Biochemist: The target is a HigB family toxin of a type II toxin-antitoxin system, from Hymenobacter.

Target sequence: MVIIKLQPLRDFIAAYPDARASLSQWITTVEQADWGTPNELKSVYPNASLVANDRVVFNISGNRYRLVVLIIYRVRTVFIRFIGPHSAYDQLDVATV

Starting antibody Fv, numbered sequentially along each chain: VH: QVQLKQSDAELVKPGASVKISCKASGYYLTSHTMHWVKQKPEQGLDWIGYIFLFLDFEKYNEKFKDKVTLTADKSSSTASMHLNSLTSEDSAVYFCKRGLGIDDYWGQGTTLTVSS VL: DILMTQSHKFMSTSVGDRVSITCKASQDVKGFLAWYQQKPGRSPKVLIYSVSKLYTGVPDRFTGSGSGTDFTLTISNVQSEDLTDYFCQQFNGDGYTFGVGTKLELK

A model of the two together, with the target as the first chain:
């Protein structure tokens, strides 16, 4: 998969250094993957939440952080939409971020 | 086009240190992980570790973490592997490789010979 | 680390035959499995990634299959250039381990 604009994740790690290892591992896993369907993604991340408008929510560093992405499976592309602590995530409309 | 060019073969004495370099062209070194792989004659391949320069992150195979240090320099577009306290067990061909999975870009290999 | 076992170090075949090379993981690799070909004195080349997906430019006589822990590389209509070494690799979690390889030889 191709991840579009990693800079928000780098900025997040600067503010939340304990996310560096888990986000680095998430990035490497996604870039190594070739997911053409949501089911292929769920086989790797069974705890990921599939949300409306092709959003997917990942748990990062256990339950500490939420990562929201938009995935266009046909072109193997992942867009970073939100990264933040659980409390900031609770204020989102995930389907429209 | 993507190319990975490794430094020349090395002949070194036990106890020395060596640096093996991998110069990347045709892409930005920061945009992908750079992996290192060891191959001894008539033996399998061992994954050593990777460096992800964009996040300033390195990951090592536990068996190599005290032997190997991975670095990368954006300005020269070069990843390097430093091996310390060399023994005959370090004699091998070493490869750099961009990414895993869907990527197929390897360096040509660097032969390291540790001989007394 | 996930142990990758290729049970046959050597396999004999003939040009035009169908041969299957096996790879077994000590635990689930979650589809992060690749097959490599390596000719003497050269770097490895990817044949198959994500268990069954053919890398660009690789002939379609190469087929990857399997799931979970059991994987197979099948070569249909073996050509003389196929008589070389084959490795599996997992890259799910730590170790990113390789199989020891299978050398395909002329019968």
């Amino acid at each position: 998969m191709v991840i579009i604009k990693l800079q928000p994740l780098r900025d997040f790690i600067a503010a939340y250094p304990d996310a560096r290892a888990s986000l680095s591992q998430w990035i490497t896993t996604v870039e190594q993957a070739d997911w053409g369907t949501p089911n292929e993604l769920k086989s790797v991340y069974p705890n990921a939440s599939l949300v409306a408008n092709d959003r997917v929510v990942f748990n990062i560093s256990g339950n500490r952080y939420r990562l929201v992405v938009l995935i266009i499976y046909r072109v193997r592309t992942v867009f970073i939409r939100f990264i933040g602590p659980h409390s900031a995530y609770d204020q989102l409309d995930v389907a429209t971020v | 086009q993507v190319q990975l060019k490794q430094s020349d073969a090395e002949l070194v004495k036990p106890g020395a240190s060596v640096k093996i370099s991998c110069k990347a062209s045709g892409y930005y070194l920061t945009s992908h992980t750079m992996h290192w792989v060891k191959q001894k004659p008539e033996q399998g391949l061992d994954w050593i570790g990777y460096i992800f320069l964009f996040l300033d992150f390195e990951k090592y195979n536990e068996k190599f973490k005290d032997k190997v240090t991975l670095t990368a320099d954006k300005s020269s577009s070069t990843a390097s592997m430093h091996l310390n306290s060399l023994t005959s067990e370090d004699s091998a061909v070493y490869f750099c490789k961009r990414g895993l999975g869907i990527d197929d870009y390897w360096g040509q290999g660097t032969t390291l010979t540790v001989s007394s | 680390d996930i142990l990758m076992t290729q049970s046959h170090k050597f396999m004999s075949t003939s040009v035009g035959d169908r041969v299957s090379i096996t790879c077994k993981a000590s635990q689930d690799v979650k589809g992060f499995l690749a097959w490599y070909q390596q000719k003497p004195g050269r770097s490895p080349k990817v044949l198959i990634y994500s268990v069954s997906k053919l890398y660009t430019g690789v002939p379609d006589r190469f087929t990857g299959s399997g799931s979970g822990t059991d994987f197979t590389l099948t070569i249909s209509n073996v050509q003389s250039e196929d008589l070389t070494d084959y490795f599996c690799q997992q890259f799910n979690g730590d170790g990113y381990t390789f199989g020891v390889g299978t050398k395909l030889e002329l019968k």

Structural biologist: Every structure and binding outcome we discuss is a computational prediction, not a measurement.

Biochemist: I'm worried VH I102R might wreck binding. Should I be?

Structural biologist: No, it is predicted to enhance it, and becomes the baseline. The CDR-H3 isoleucine has no steady contact, while arginine just grazes target M1, V2 and E31. Positive charge near E31 may help, but such faint contacts explain little.

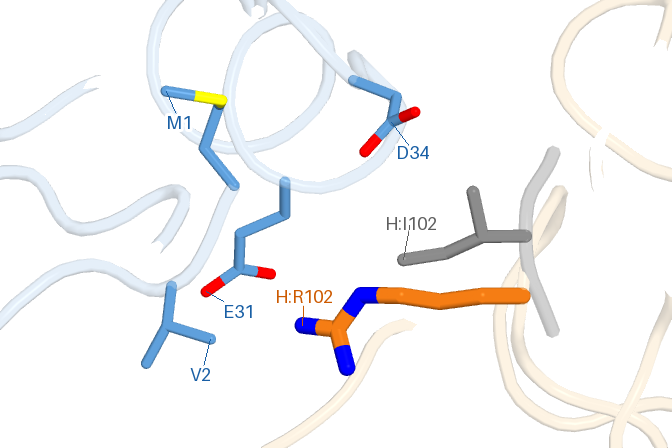
VH I102R near target M1, V2, E31 and D34, with the old side chain gray, the new one orange and target residues blue. Dashes in these pictures mark polar contacts in a single prediction; the description keeps to bonds found in a majority of the models.

Biochemist: In which direction do VH F52E, L55V and R102Y with VL Y96D push binding?

Structural biologist: Sharply downward, in the prediction. In the baseline, VH F52 rests against target I27, and VH L55 against target R10, I13 and S24. Adding charge and trimming a side chain may spoil that largely nonpolar fit, but the mutant cannot be placed reliably, so the cause is uncertain.

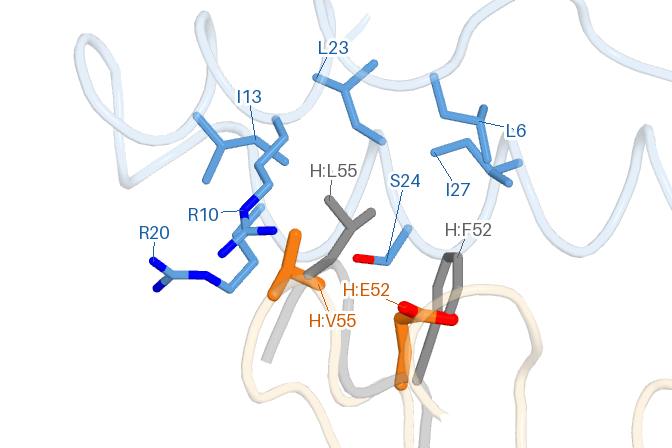
VH L55V and F52E, laid onto the earlier design's pose, near target R10, I13, S24 and I27.

Biochemist: Does the mutant with VH D56E and VL V51A gain or lose affinity?

Structural biologist: It loses a great deal of predicted affinity. VH D56 brushes target R20, and glutamate brushes R10 too; VL position 51 has no steady contact either way. Elsewhere, VH Y50 and F57 lose their packing against target T28 and Q25, respectively, suggesting an indirect effect.

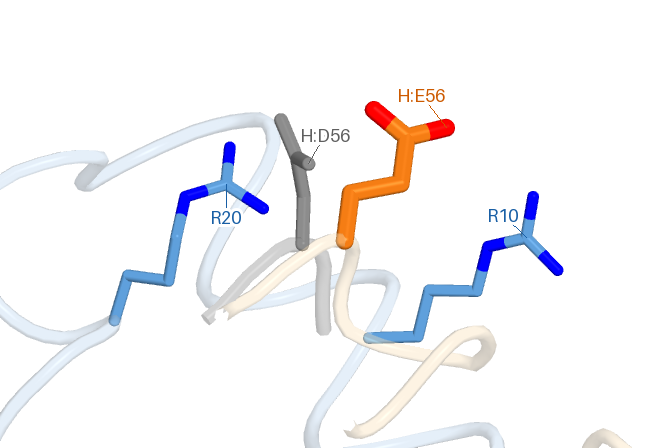
VH D56E beside target R10 and R20.

Biochemist: Would VH L100G with VL F91S make the binder better?

Structural biologist: Probably, yes: modelled binding improves, and both join the baseline. The old hydrophobic side chains both lean on target Q32. Glycine hardly touches it, while serine keeps contact and adds a hydrogen bond, which suits a polar amide. VH T33 also gains packing and hydrogen bonds with target E31, perhaps because smaller residues let the loops settle closer.

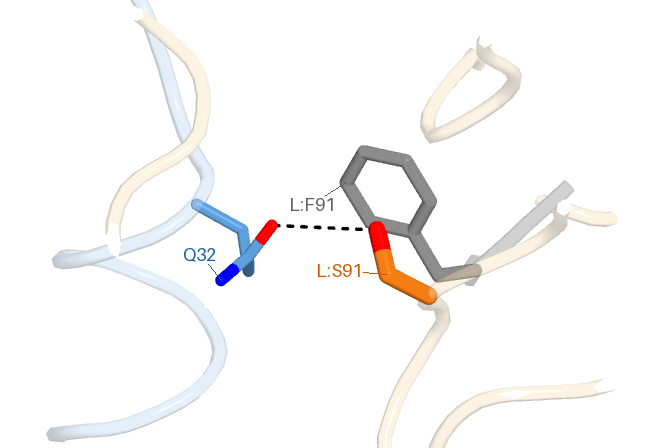
VL F91S beside target Q32.

Biochemist: Is VH H32Y harmful or helpful?

Structural biologist: Very harmful, by the prediction. This CDR-H1 histidine only skims target E31, and tyrosine makes no steady contact. However, neighbouring VH T33 loses its hydrogen bonds and packing with target E31, so the larger ring may displace the loop.

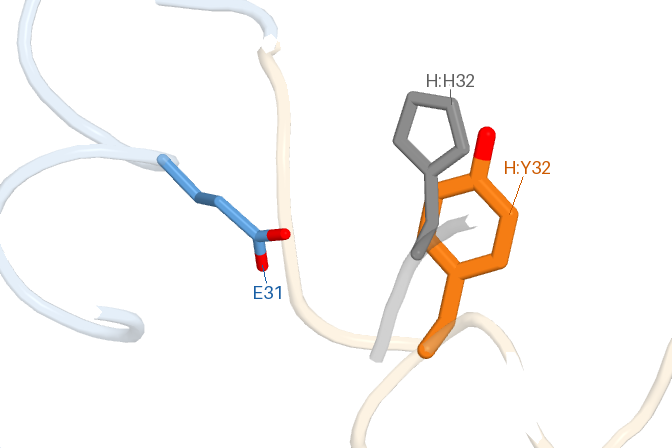
VH H32Y beside target E31.

Biochemist: VH T33L with VL Y96M: keep or toss?

Structural biologist: Toss; predicted binding worsens. Leucine lies against target T28 instead of hydrogen-bonding to E31, and methionine gives up tyrosine's bond and packing with target Q32. Both replacements remove a hydroxyl facing a polar partner, so either could be responsible.

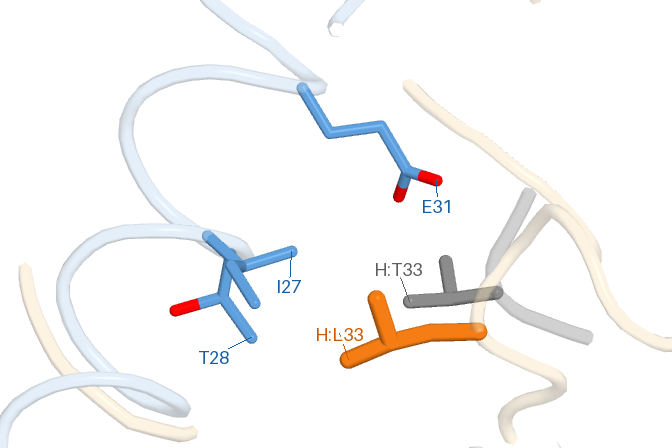
VH T33L near target I27, T28 and E31.

Biochemist: Should I worry that VH G100Y might hurt binding?

Structural biologist: Yes, binding is predicted to worsen. Glycine lightly touches target E31 and Q32, and tyrosine, for all its size, only grazes Q32. VH T33 loses its backbone hydrogen bond and packing with target E31, suggesting that the ring disturbs the nearby fit.

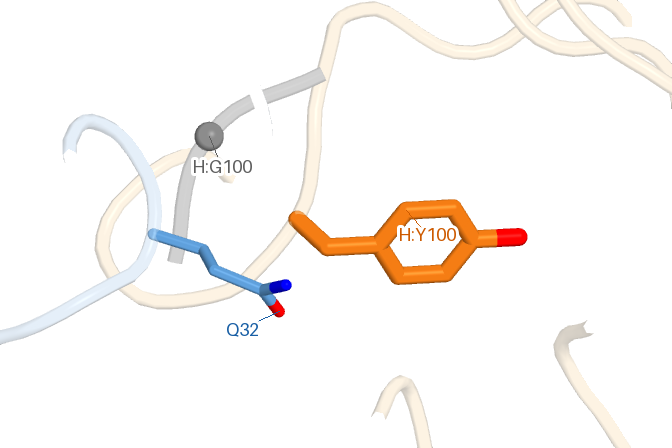
VH G100Y beside target Q32, with the old binder laid onto the new pose.

Biochemist: Which way do VH F57D and VL K53H push binding?

Structural biologist: Steeply downward, as modelled. VH F57 in CDR-H2 covers target I13, R20, L23, S24 and I27; aspartate offers that largely nonpolar patch only a hydrogen bond to S24. VL H53 still bonds to target D34, but lacks lysine's salt bridges to D34 and E40. Both losses could matter.

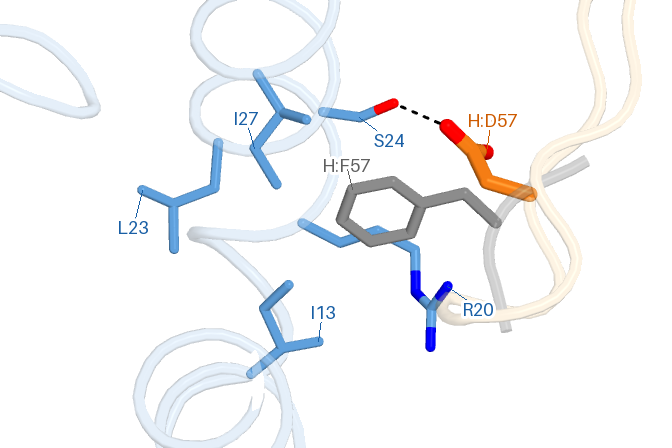
VH F57D among target I13, R20, L23, S24 and I27.

Biochemist: Does VH Y50H with G100V gain or lose affinity against the baseline?

Structural biologist: Neither; predicted affinity is about the same, so the baseline stays. VH Y50 bonds to target S24 and rests on T28, whereas histidine merely brushes T28. Valine grazes target Q32, and VH G101 loses its backbone bond to target E31. VL S91 gains a backbone bond to target Q32, but the contacts don't clearly explain this tolerance.

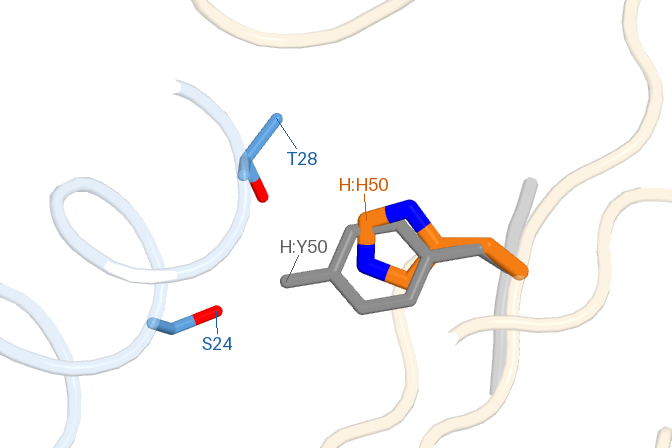
VH Y50H beside target S24 and T28.

Biochemist: Would VH G100S improve the binder?

Structural biologist: Probably not; computed binding looks worse. Serine sits more firmly against target Q32 than glycine does, but hydrogen bonds from VH G101 to target E31 and VL Y96 to target Q32 disappear. The valine-containing mutant loses those too without a net penalty, so they are an incomplete explanation.

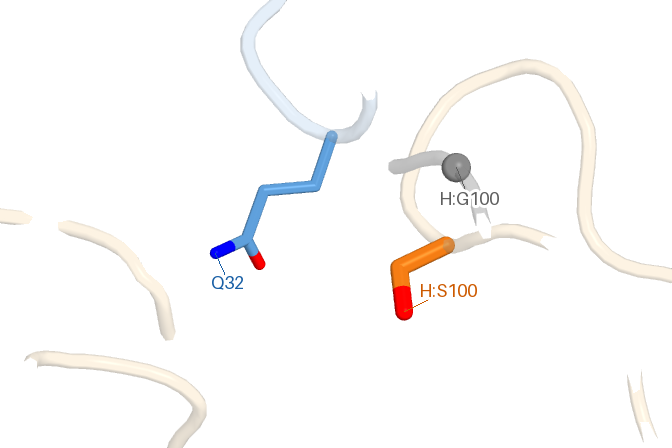
VH G100S beside target Q32, with the old binder laid onto the new pose.

Biochemist: Are VH F54L, G100Q, G101S and R102I together harmful or helpful?

Structural biologist: Harmful, the prediction suggests. VH Q100 adds hydrogen bonds to target T28 and Q32, but VH positions 33 and 101 lose theirs to target E31. Isoleucine forfeits the salt bridge that VH R102 makes to target D34 in this baseline. VH L54 keeps target L6 but lets go of Q7 and R10. No single replacement can be blamed.

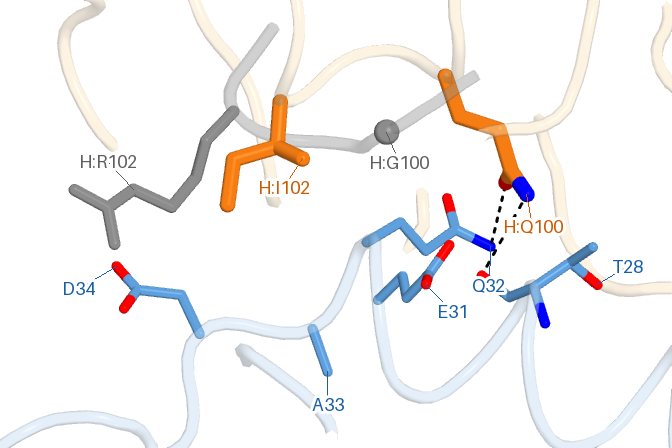
VH R102I and G100Q near target T28, E31, Q32 and D34, with the old binder laid onto the new pose.

Biochemist: VH G100L and G101Y with VL K30V and S91N: keep or toss?

Structural biologist: Toss; predicted binding is far worse. The baseline has VH G101 bonded to the backbone of target E31, and VL S91 bonded to target Q32. Bulk in place of both glycines may crowd that region, but no dependable bound structure emerges to show it.

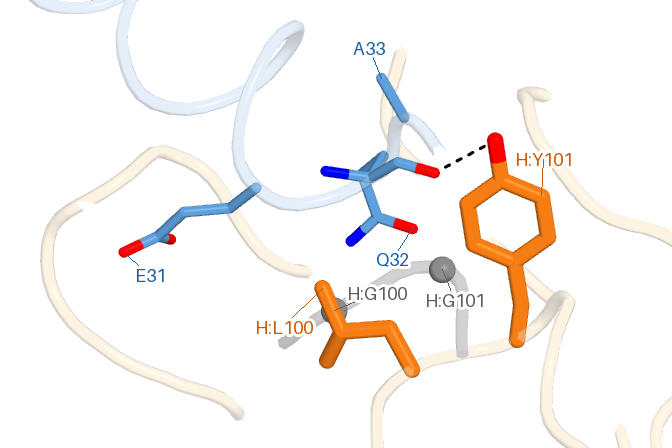
VH G100L and G101Y near target E31, Q32 and A33.

Biochemist: I'm worried VH G99R might damage binding. Should I be?

Structural biologist: Yes, binding is expected to weaken. Glycine scarcely touches target E31 and Q32, whereas arginine packs and hydrogen-bonds with T28 and Q32. VL Y96 loses its bond to target Q32, but the contacts don't account for the decline. Fitting a long, charged side chain here may cost more than it returns.

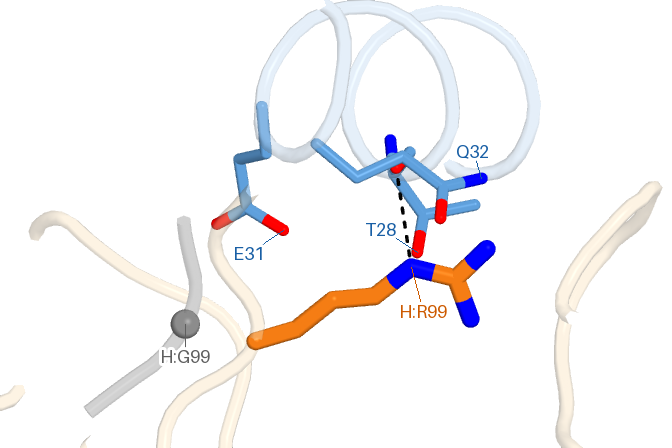
VH G99R near target T28, E31 and Q32.

Biochemist: In which direction do VH L55S and F57Y move binding?

Structural biologist: Downward, by the prediction. Serine trades leucine's packing against target L9 and R10 for a hydrogen bond to S24. Tyrosine bonds to target Q25 but loses phenylalanine's contacts with I13, L23 and I27. Polar bonds seem a poor substitute for nonpolar coverage here.

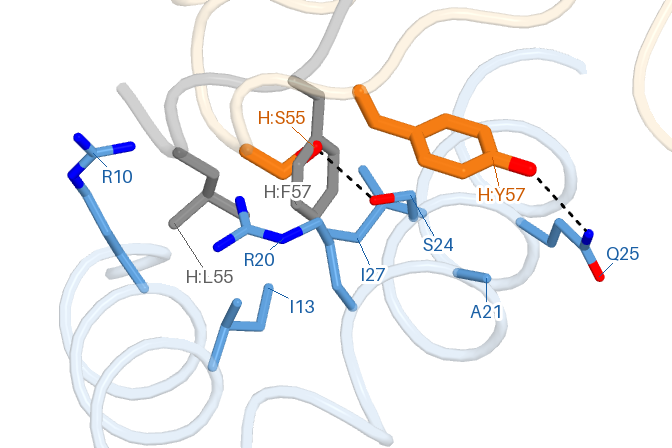
VH F57Y and L55S near target R10, I13, S24, Q25 and I27.

Biochemist: Does the mutant with VH S31L, T33S, F52L and F54I gain or lose affinity?

Structural biologist: It gains predicted affinity and becomes the baseline. VH L31 brushes target L6 and E31, where serine has no steady contact, and VH S33 preserves threonine's hydrogen bonds to target E31. VH L52 keeps target I27 and exchanges L6 for S24. VH I54 keeps target L6 and R10, drops Q7 and adds a backbone bond to R10.

Nearby, VH L55 gains target L23 and S24, and VH D56 forms a salt bridge with target R10. Smaller hydrophobic residues may seat CDR-H2 better, though the replacements cannot be credited separately.

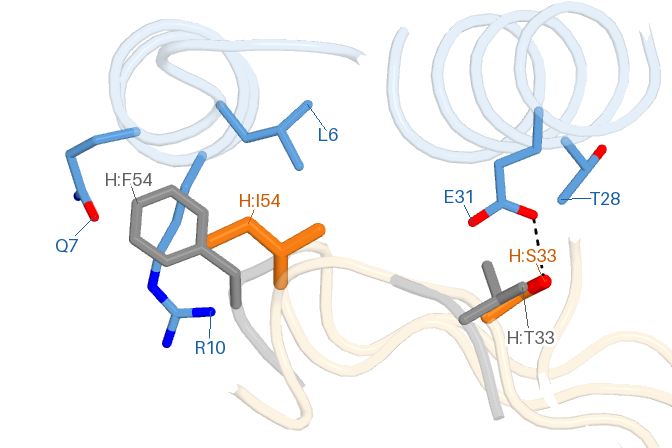
VH F54I and T33S near target L6, Q7, R10, T28 and E31.

Biochemist: Which design is best overall?

Structural biologist: This last one, predicted to bind far better than the start. It carries VH S31L, T33S, F52L, F54I, L100G and I102R, plus VL F91S, and its interface is modelled with confidence.

Final sequence: VH: QVQLKQSDAELVKPGASVKISCKASGYYLTLHSMHWVKQKPEQGLDWIGYILLILDFEKYNEKFKDKVTLTADKSSSTASMHLNSLTSEDSAVYFCKRGGGRDDYWGQGTTLTVSS VL: DILMTQSHKFMSTSVGDRVSITCKASQDVKGFLAWYQQKPGRSPKVLIYSVSKLYTGVPDRFTGSGSGTDFTLTISNVQSEDLTDYFCQQSNGDGYTFGVGTKLELK

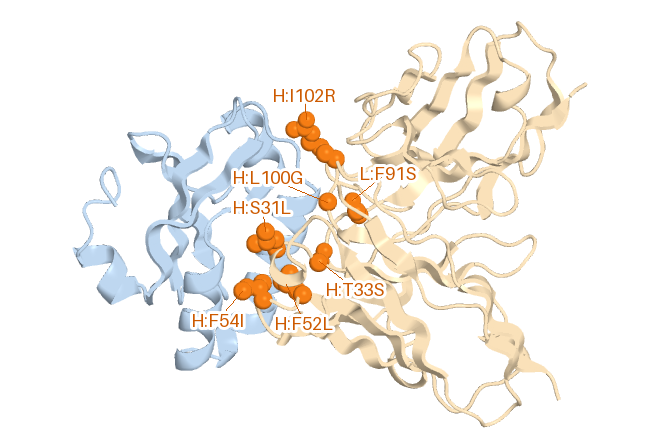
The whole final complex, with the target pale blue, the binder pale orange and side chains that differ from the start as orange spheres.

Biochemist: So what does this target want from a binder?

Structural biologist: The predictions favor hydrophobic side chains at VH 52, 54, 55 and 57, covering the target's helical surface around L6, I13, L23 and I27, with aspartate at VH 56 beside target R10. Around target E31 and Q32, they favor small hydroxyl-bearing residues at VH 33 and VL 91, histidine at VH 32 and glycines at VH 99 to 101, while VL F32 and Y96 supply aromatic packing. Positive charges at VH 102 and VL 53 pair with target D34.

They disfavor polar replacements on the hydrophobic patch, tyrosine at VH 32 and, usually, larger residues in place of those glycines, even when these add contacts.